Biochemist: What surface does this minibinder cover on its target, ribosomal RNA large subunit methyltransferase H from a Pseudomonadota bacterium?

Target: MKISILSPWKQAADIREREEDYLKRLRRYASVTLEEIKGAKGEEKEAVRKEGEFLLAKFRRGSYIVALTESGKNYDSRQFSQWLEGMGINGRSDITFVIGGAAGLSRDLLEKADGRLSLSAMTFPHQMARLVLVEQIYRAFTLIKGEPYHK

Starting binder: GSSERLLEARTKNKTYRARLEVDDDGKAYLTFYAYNGNRPRPVFRLLVDVKDEREIDEEDAERYRDLFEAFVRMYGGGVKPEVRVVR

Backbone model:
């Protein structure tokens, strides 16, 4: 299984370090990558639109695109692991998660996404969202494989 | 619902807590709080699967430490927090 996580913003160094630790633990389960693509400057609405264009241009052909948004499906860890396992069983072995900045994701990107995921019922900082996603993917694989969650 | 403290951290100015909470529909959440004085403000809530005590015991609290530390650093001005497991 190949999983890409795209964001149009740069993570803080200390949080990035924690994300990398999860990525190291994930190597035995899947190919998981984080890519920080070009963000856009200027007025918020226009910056979000341009970021959407940059993200759309980055998607691999045939990848299943999941947008992180507050209106998305909110799974518990077991439900998320079942969803992820189901994706692999159904032959969708290339998945791309997309995390917008503070202003969220463009309408065009949301309309083209194959699925929508919510990590919390509450609004919280987008920098935290990427760390949460990586941790939840790791937790999901430990559940799928019946292995201990290592700290 | 019921509530149980799992993690606590203090910086110079503020207290932060992670709590396990069960709502009226029986859904379980891990909620991170920032305190202004004695007033808790929820700032992050993760839906969790509460099947048995092993998923929410002290070992599970340690599994959420990384997320909680990141939350505390982000809300507490970037200083590395001292996080402890509590009951």
């Amino acid at each position: 299984m190949k999983i890409s996580i795209l964001s149009p913003w740069k993570q803080a160094a200390d949080i990035r370090e924690r994300e990398e630790d999860y990525l190291k633990r994930l190597r035995r389960y899947a190919s998981v990558t984080l890519e920080e693509i070009k963000g856009a400057k200027g007025e918020e609405k226009e910056a979000v639109r341009k970021e959407g264009e940059f993200l759309l241009a980055k998607f691999r052909r045939g990848s299943y695109i999941v947008a992180l948004t507050e209106s998305g499906k909110n799974y518990d860890s077991r439900q998320f692991s079942q969803w992820l396992e189901g994706m692999g069983i159904n032959g969708r072995s290339d998945i791309t998660f997309v995390i917008g900045g503070a202003a969220g994701l463009s309408r065009d990107l949301l309309e083209k996404a194959d699925g929508r995921l919510s990590l919390s019922a509450m609004t919280f900082p987008h920098q935290m969202a990427r760390l949460v996603l990586v941790e939840q993917i790791y937790r999901a694989f430990t559940l799928i494989k019946g292995e201990p969650y290592h700290k | 619902g019921s509530s149980e403290r799992l993690l606590e951290a203090r910086t110079k100015n503020k207290t932060y807590r992670a709590r396990l909470e069960v709502d009226d529909d029986g859904k379980a959440y891990l909620t991170f709080y920032a305190y202004n004085g004695n007033r808790p403000r929820p700032v992050f809530r993760l839906l969790v699967d509460v099947k048995d005590e092993r998923e929410i015991d002290e070992e599970d609290a340690e599994r959420y430490r990384d997320l909680f530390e990141a939350f505390v650093r982000m809300y507490g001005g970037g200083v590395k927090p001292e996080v402890r497991v509590v009951r």

Structural biologist: It covers a hydrophobic patch around target F124, M128, L131 and V132, bordered by charged residues including R18, D76 and R139. The binder mainly uses its fourth strand and first helix. All structures and outcomes here are computed predictions about the interface, not measurements.

Biochemist: Does the first trial, F44→V with L47→W in the binder, improve binding?

Structural biologist: No, a large predicted regression. Binder F44 originally rests against target S120, F124 and V132, and binder L47 against target D76. Valine may underfill its site, or tryptophan crowd its own, but the variant cannot be placed reliably.

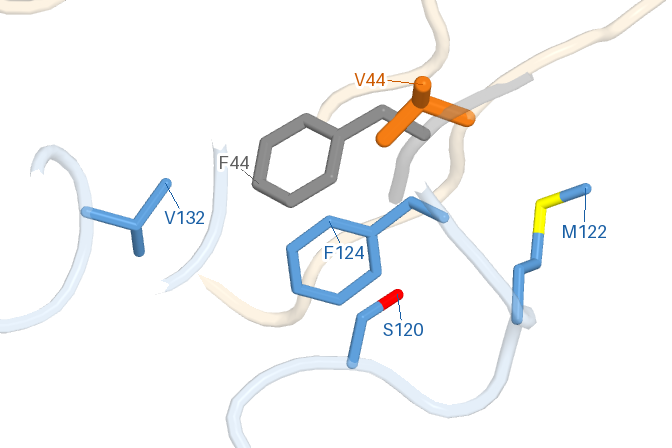
F44→V overlaid on the starting pose near target F124 and V132, with the old side chain gray, the new orange and target residues blue. Here and below, any dashes link polar atoms that lie close in one sampled model; the discussion ignores those that don't recur across predictions.

Biochemist: Is P42→Q, R63→Y and L67→F a gain or a loss?

Structural biologist: A heavy predicted loss, with no trustworthy pose. Originally, these positions touch target M122, Y149 and the L131/V132 pair, respectively. The new aromatic rings may fit poorly.

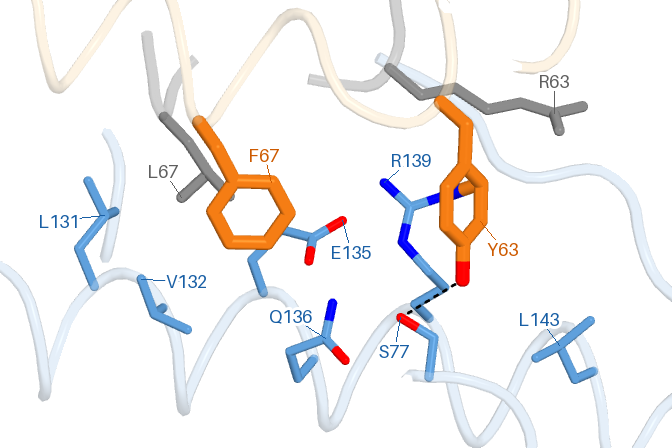
L67→F and R63→Y near target L131, V132 and R139.

Biochemist: Do R45→V, L47→Q and V48→L make the binder stickier?

Structural biologist: No, far less sticky in the prediction, and its placement is uncertain. Binder R45 hydrogen-bonds to target S120 through backbone and lies against target M122, which shorter valine might not reach.

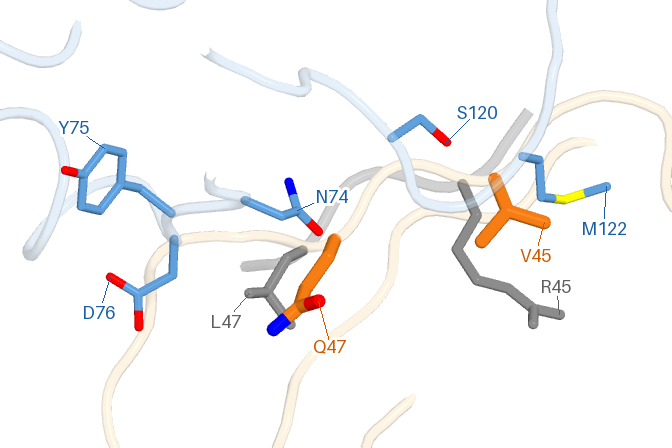
R45→V and L47→Q overlaid on the starting pose near target D76, S120 and M122.

Biochemist: Summarise the consequence of L46→K with D66→T.

Structural biologist: Sharply reduced predicted binding, without a dependable pose. Binder D66 pairs with target R18 and hydrogen-bonds to target Y22. Threonine cannot keep that salt bridge, while lysine adds charge where binder L46 meets target Q136.

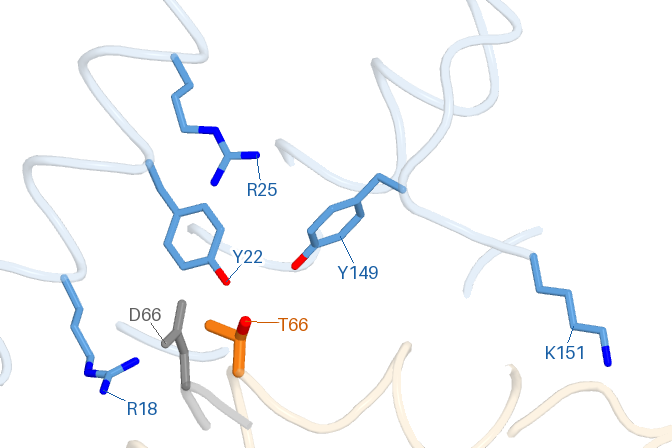
D66→T near target R18 and Y22.

Biochemist: With V48→Y, D66→W and R73→N, would binding get stronger?

Structural biologist: No, it is predicted to weaken greatly. The geometry is unresolved, but the changes remove the charges that pair binder D66 with target R18 and binder R73 with target D14.

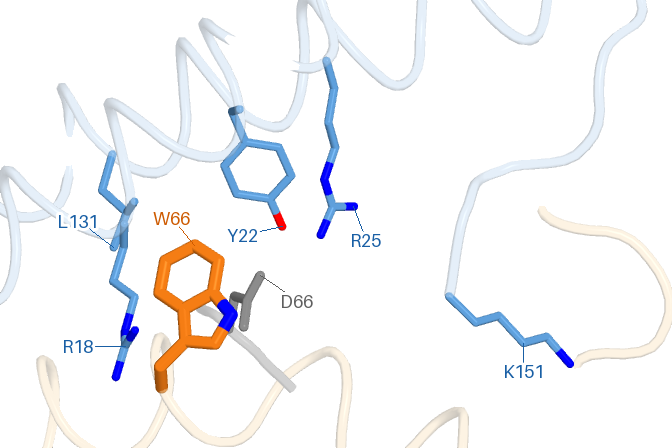
D66→W near target R18, Y22 and R25.

Biochemist: Could F44→D, L67→K and Y75→F give a tighter hold?

Structural biologist: No, a much looser predicted hold, with no credible placement. Binder F44 and L67 cover the hydrophobic patch around target V132, where burying charges is probably costly.

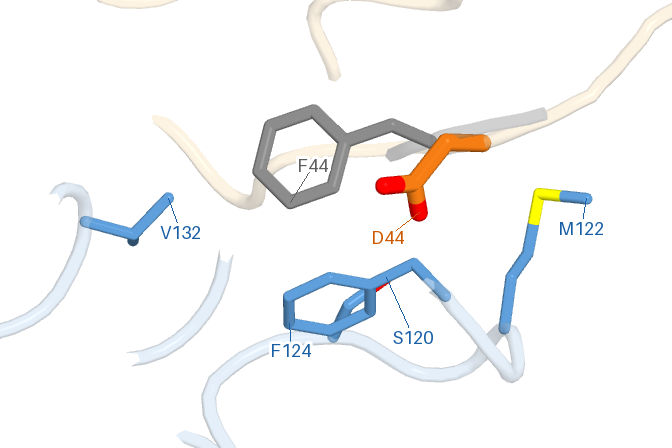
F44→D overlaid on the starting pose near target F124 and V132.

Biochemist: Is R45→Q, A70→Y and Y75→R an improvement?

Structural biologist: No, a severe predicted regression. Binder A70 grazes target R18, M128 and L131, so tyrosine may lack room, and binder Y75 gives up the ring that meets target P125. Without a reliable pose, that remains inference.

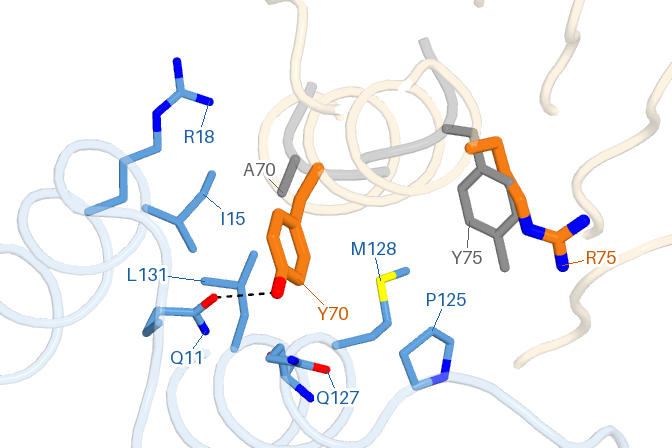
A70→Y and Y75→R near target R18, P125 and M128.

Biochemist: Gain or loss for F44→L, E62→D and Y64→N?

Structural biologist: Seemingly neither; a predicted wash. Binder L44 keeps target F124, trading S120 and V132 for M128. Binder N64 hydrogen-bonds to target R139, where tyrosine packed. Salt bridges to target R78 and D14 vanish as another forms to R139, perhaps balancing out. The starting design remains the incumbent.

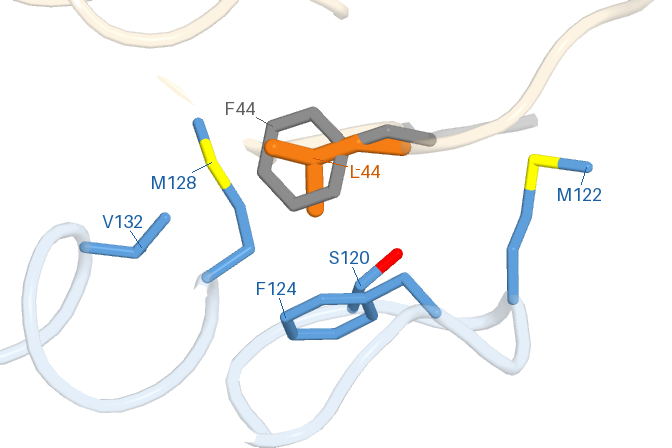
F44→L near target F124, M128 and V132.

Biochemist: Do F44→M, L47→I and K51→P make it stickier?

Structural biologist: No, less sticky as modelled. Binder M44 shifts to target F124 and M128, binder I47 adds target N74, and losing binder K51 removes a like charge near target R78. Those contacts don't explain the decline; proline might strain the loop.

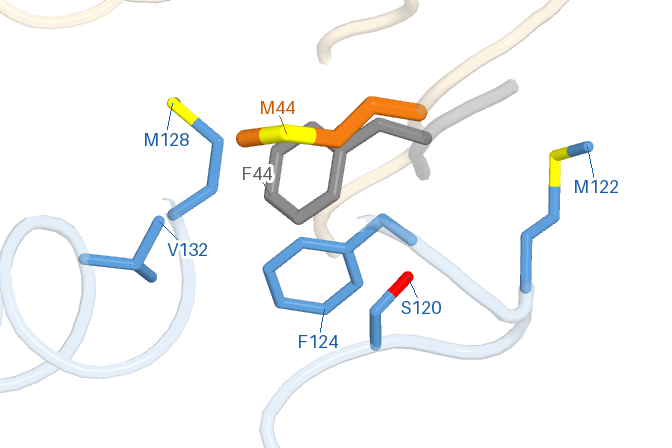
F44→M near target F124 and M128.

Biochemist: What is the consequence of L47→F with E69→Q?

Structural biologist: Greatly reduced predicted binding, and no settled pose. Glutamine lacks the charge pairing binder E69 with target R18, and phenylalanine may be too bulky beside target D76.

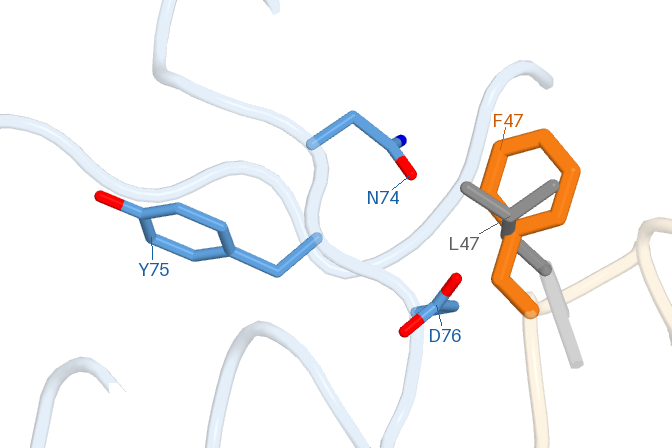
L47→F near target N74, Y75 and D76.

Biochemist: If the binder carried F44→Y and K51→E, would binding strengthen?

Structural biologist: No, it is expected to weaken markedly. Glutamate ought to suit nearby target R78, so the added hydroxyl near target F124 and V132 is suspect. However, neither change is isolated and the pose is uncertain.

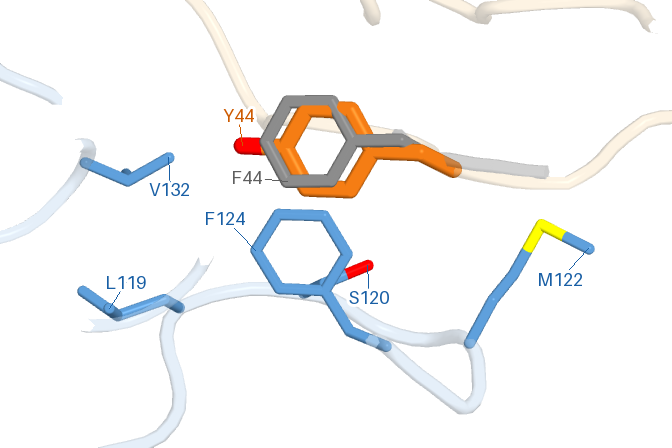
F44→Y near target S120, F124 and V132.

Biochemist: Could A70→S with M74→L tighten the hold?

Structural biologist: Yes, a tighter predicted hold. Binder S70, like alanine, only brushes the target. Binder L74 keeps target P125 and M128 but leaves Q127, while binder F71 gains target F124 and V132. The helix may sit better on the hydrophobic patch. Both changes enter the incumbent.

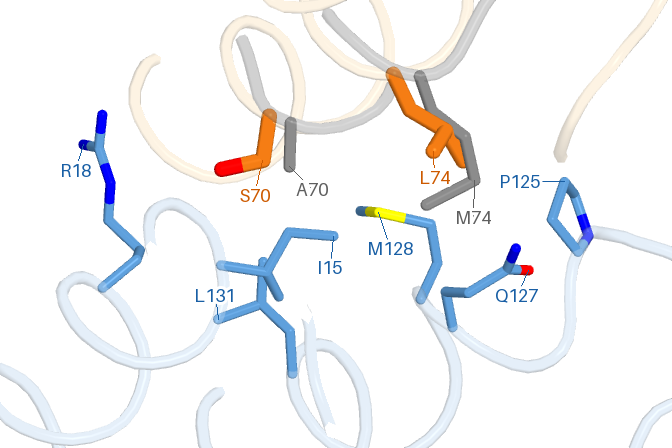
M74→L and A70→S near target R18, P125 and M128.

Biochemist: Do A34→I, R39→K and F44→M improve on that incumbent?

Structural biologist: Yes, a predicted improvement, and all are carried forward. Binder positions 34 and 39 make no lasting target contact. Flexible M44 keeps target F124 and exchanges S120 and V132 for M128. Binder E59 gains a salt bridge to target R139 and a hydrogen bond to target Y149's backbone. Methionine also appeared in a losing trial, so it cannot take sole credit.

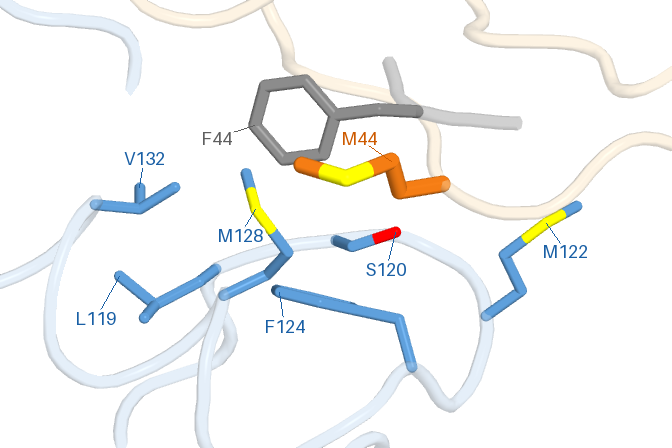
F44→M near target F124, M128 and V132.

Biochemist: Is V43→E, M44→L and S70→T a gain or a loss?

Structural biologist: A large predicted loss. Binder L44 keeps methionine's partners. Binder T70 retains the hydrogen bond that serine now makes to target R18 and adds hydrophobic contacts. But binder E59 loses target R139 and Y149, and E43 brings charge near target M122 and F124; either may hurt.

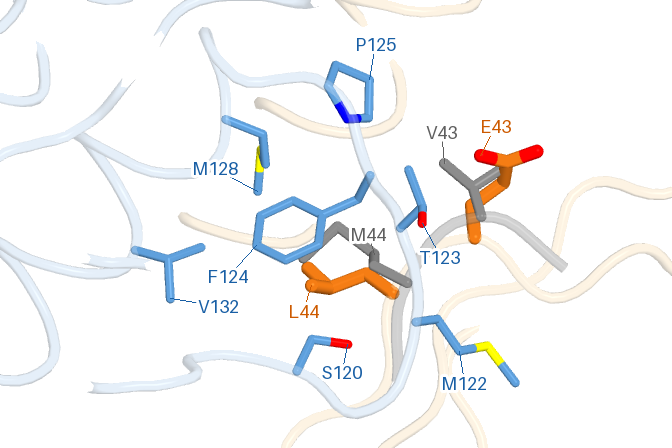
M44→L and V43→E near target M122, F124 and M128.

Biochemist: Does L47→K with V86→I make it stickier?

Structural biologist: No, far less sticky by prediction. Like leucine, binder K47 lies along target N74, Y75 and D76, and it adds a hydrogen bond to N74's backbone. Binder position 86 stays out of contact. Local contacts don't explain the drop, though binder E59 again loses target R139.

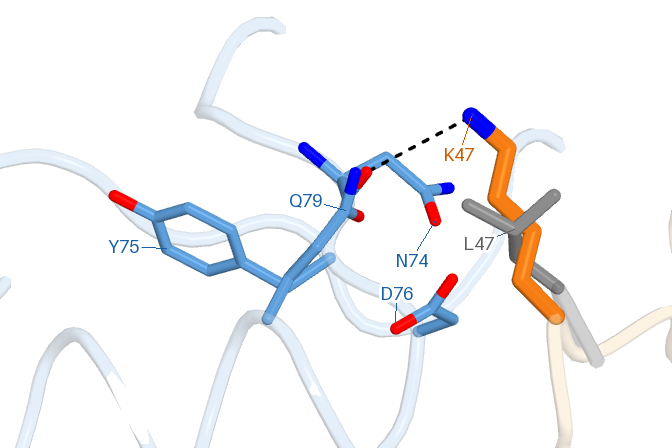
L47→K near target N74, Y75 and D76.

Biochemist: Summarise the effect of E59→L, D66→Q and L74→M.

Structural biologist: Reduced predicted binding. Leucine cannot reproduce binder E59's polar bonds to target R139 and Y149. Binder Q66 bonds to target Y22 instead of R18, and binder M74 adds target I15, apparently without compensating.

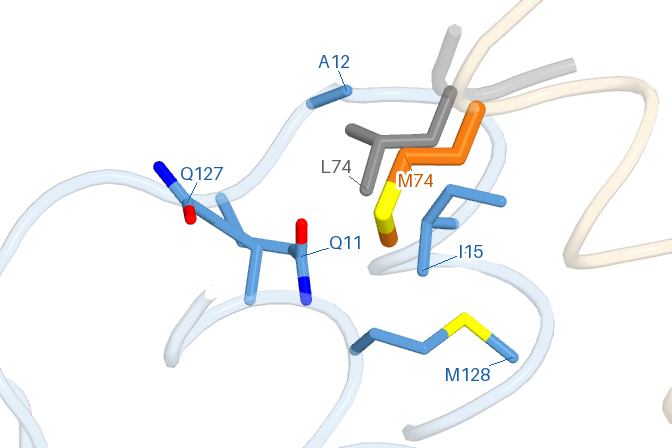
L74→M near target I15, Q127 and M128.

Biochemist: Would D52→R with R65→K strengthen binding?

Structural biologist: No, predicted binding weakens greatly. Neither binder position steadily touches the target, before or after, so direct contacts offer no explanation. Binder E59's salt bridge to target R139 disappears, suggesting an indirect effect.

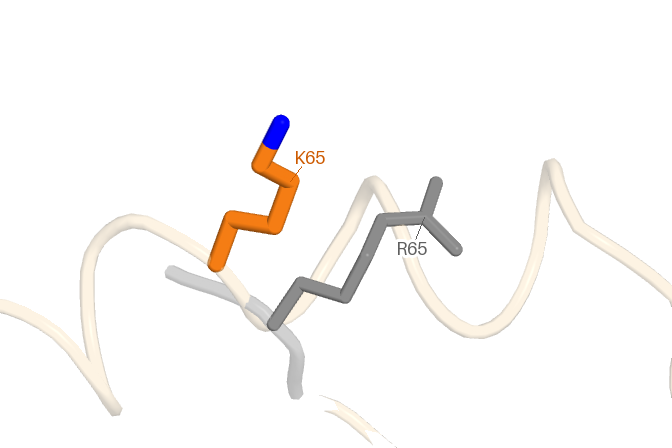
R65→K, with no target residue close enough to draw.

Biochemist: Could D60→E with L74→T give a tighter hold?

Structural biologist: No, a looser modelled hold. Either acid at binder position 60 pairs with target R139. Binder T74 keeps target M128 but loses Q127, and binder F71 loses target M128. Smaller, polar threonine may cover this patch less well.

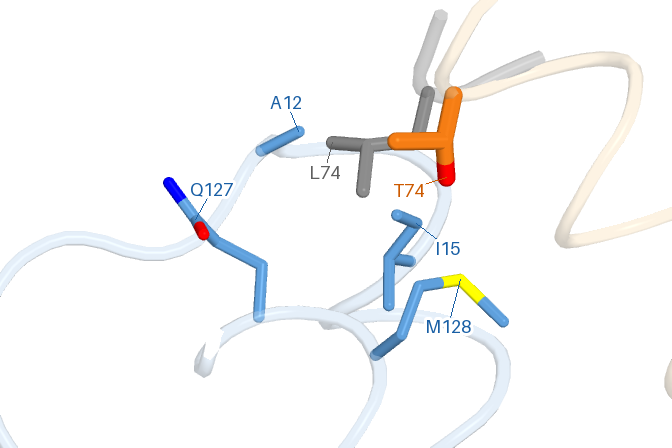
L74→T near target Q127 and M128.

Biochemist: Which design is best overall?

Structural biologist: The incumbent carrying A34→I, R39→K, F44→M, A70→S and M74→L. It is predicted to bind far better than the start, with a confidently modelled interface.

Final binder: GSSERLLEARTKNKTYRARLEVDDDGKAYLTFYIYNGNKPRPVMRLLVDVKDEREIDEEDAERYRDLFESFVRLYGGGVKPEVRVVR

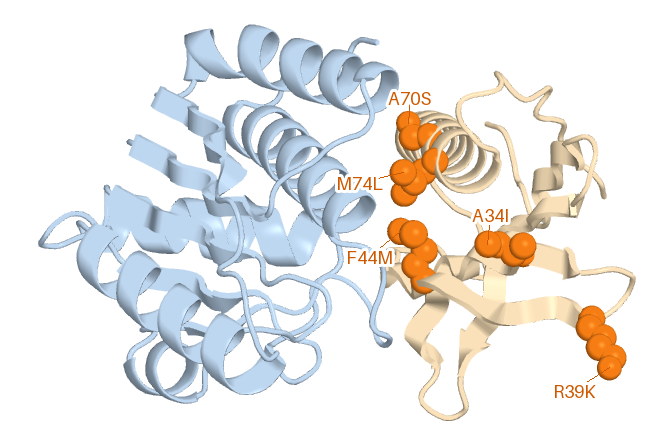
The final complex, with the target pale blue, the binder pale orange and side chains that differ from the start as orange spheres.

Biochemist: What does this target want from a binder?

Structural biologist: The predictions favor a hydrophobic centre: binder M44, L67, F71 and L74 over target F124, M128, L131 and V132. Alongside it, binder P42 and R45 meet target M122, binder L47 lies along target N74 to D76, and binder Y75 rests on target P125.

At the rim, they favor complementary charges: binder E59 and D60 for target R139, binder E69 for target R18, binder D49 for target R78, and binder R73 for target D14. A small serine at binder position 70 can hydrogen-bond to target R18.

They disfavor variants that put charge in the centre, remove rim charge pairs, or bring bulky rings to binder positions 47, 67 or 70. Because every trial combines changes, these individual preferences remain inferences.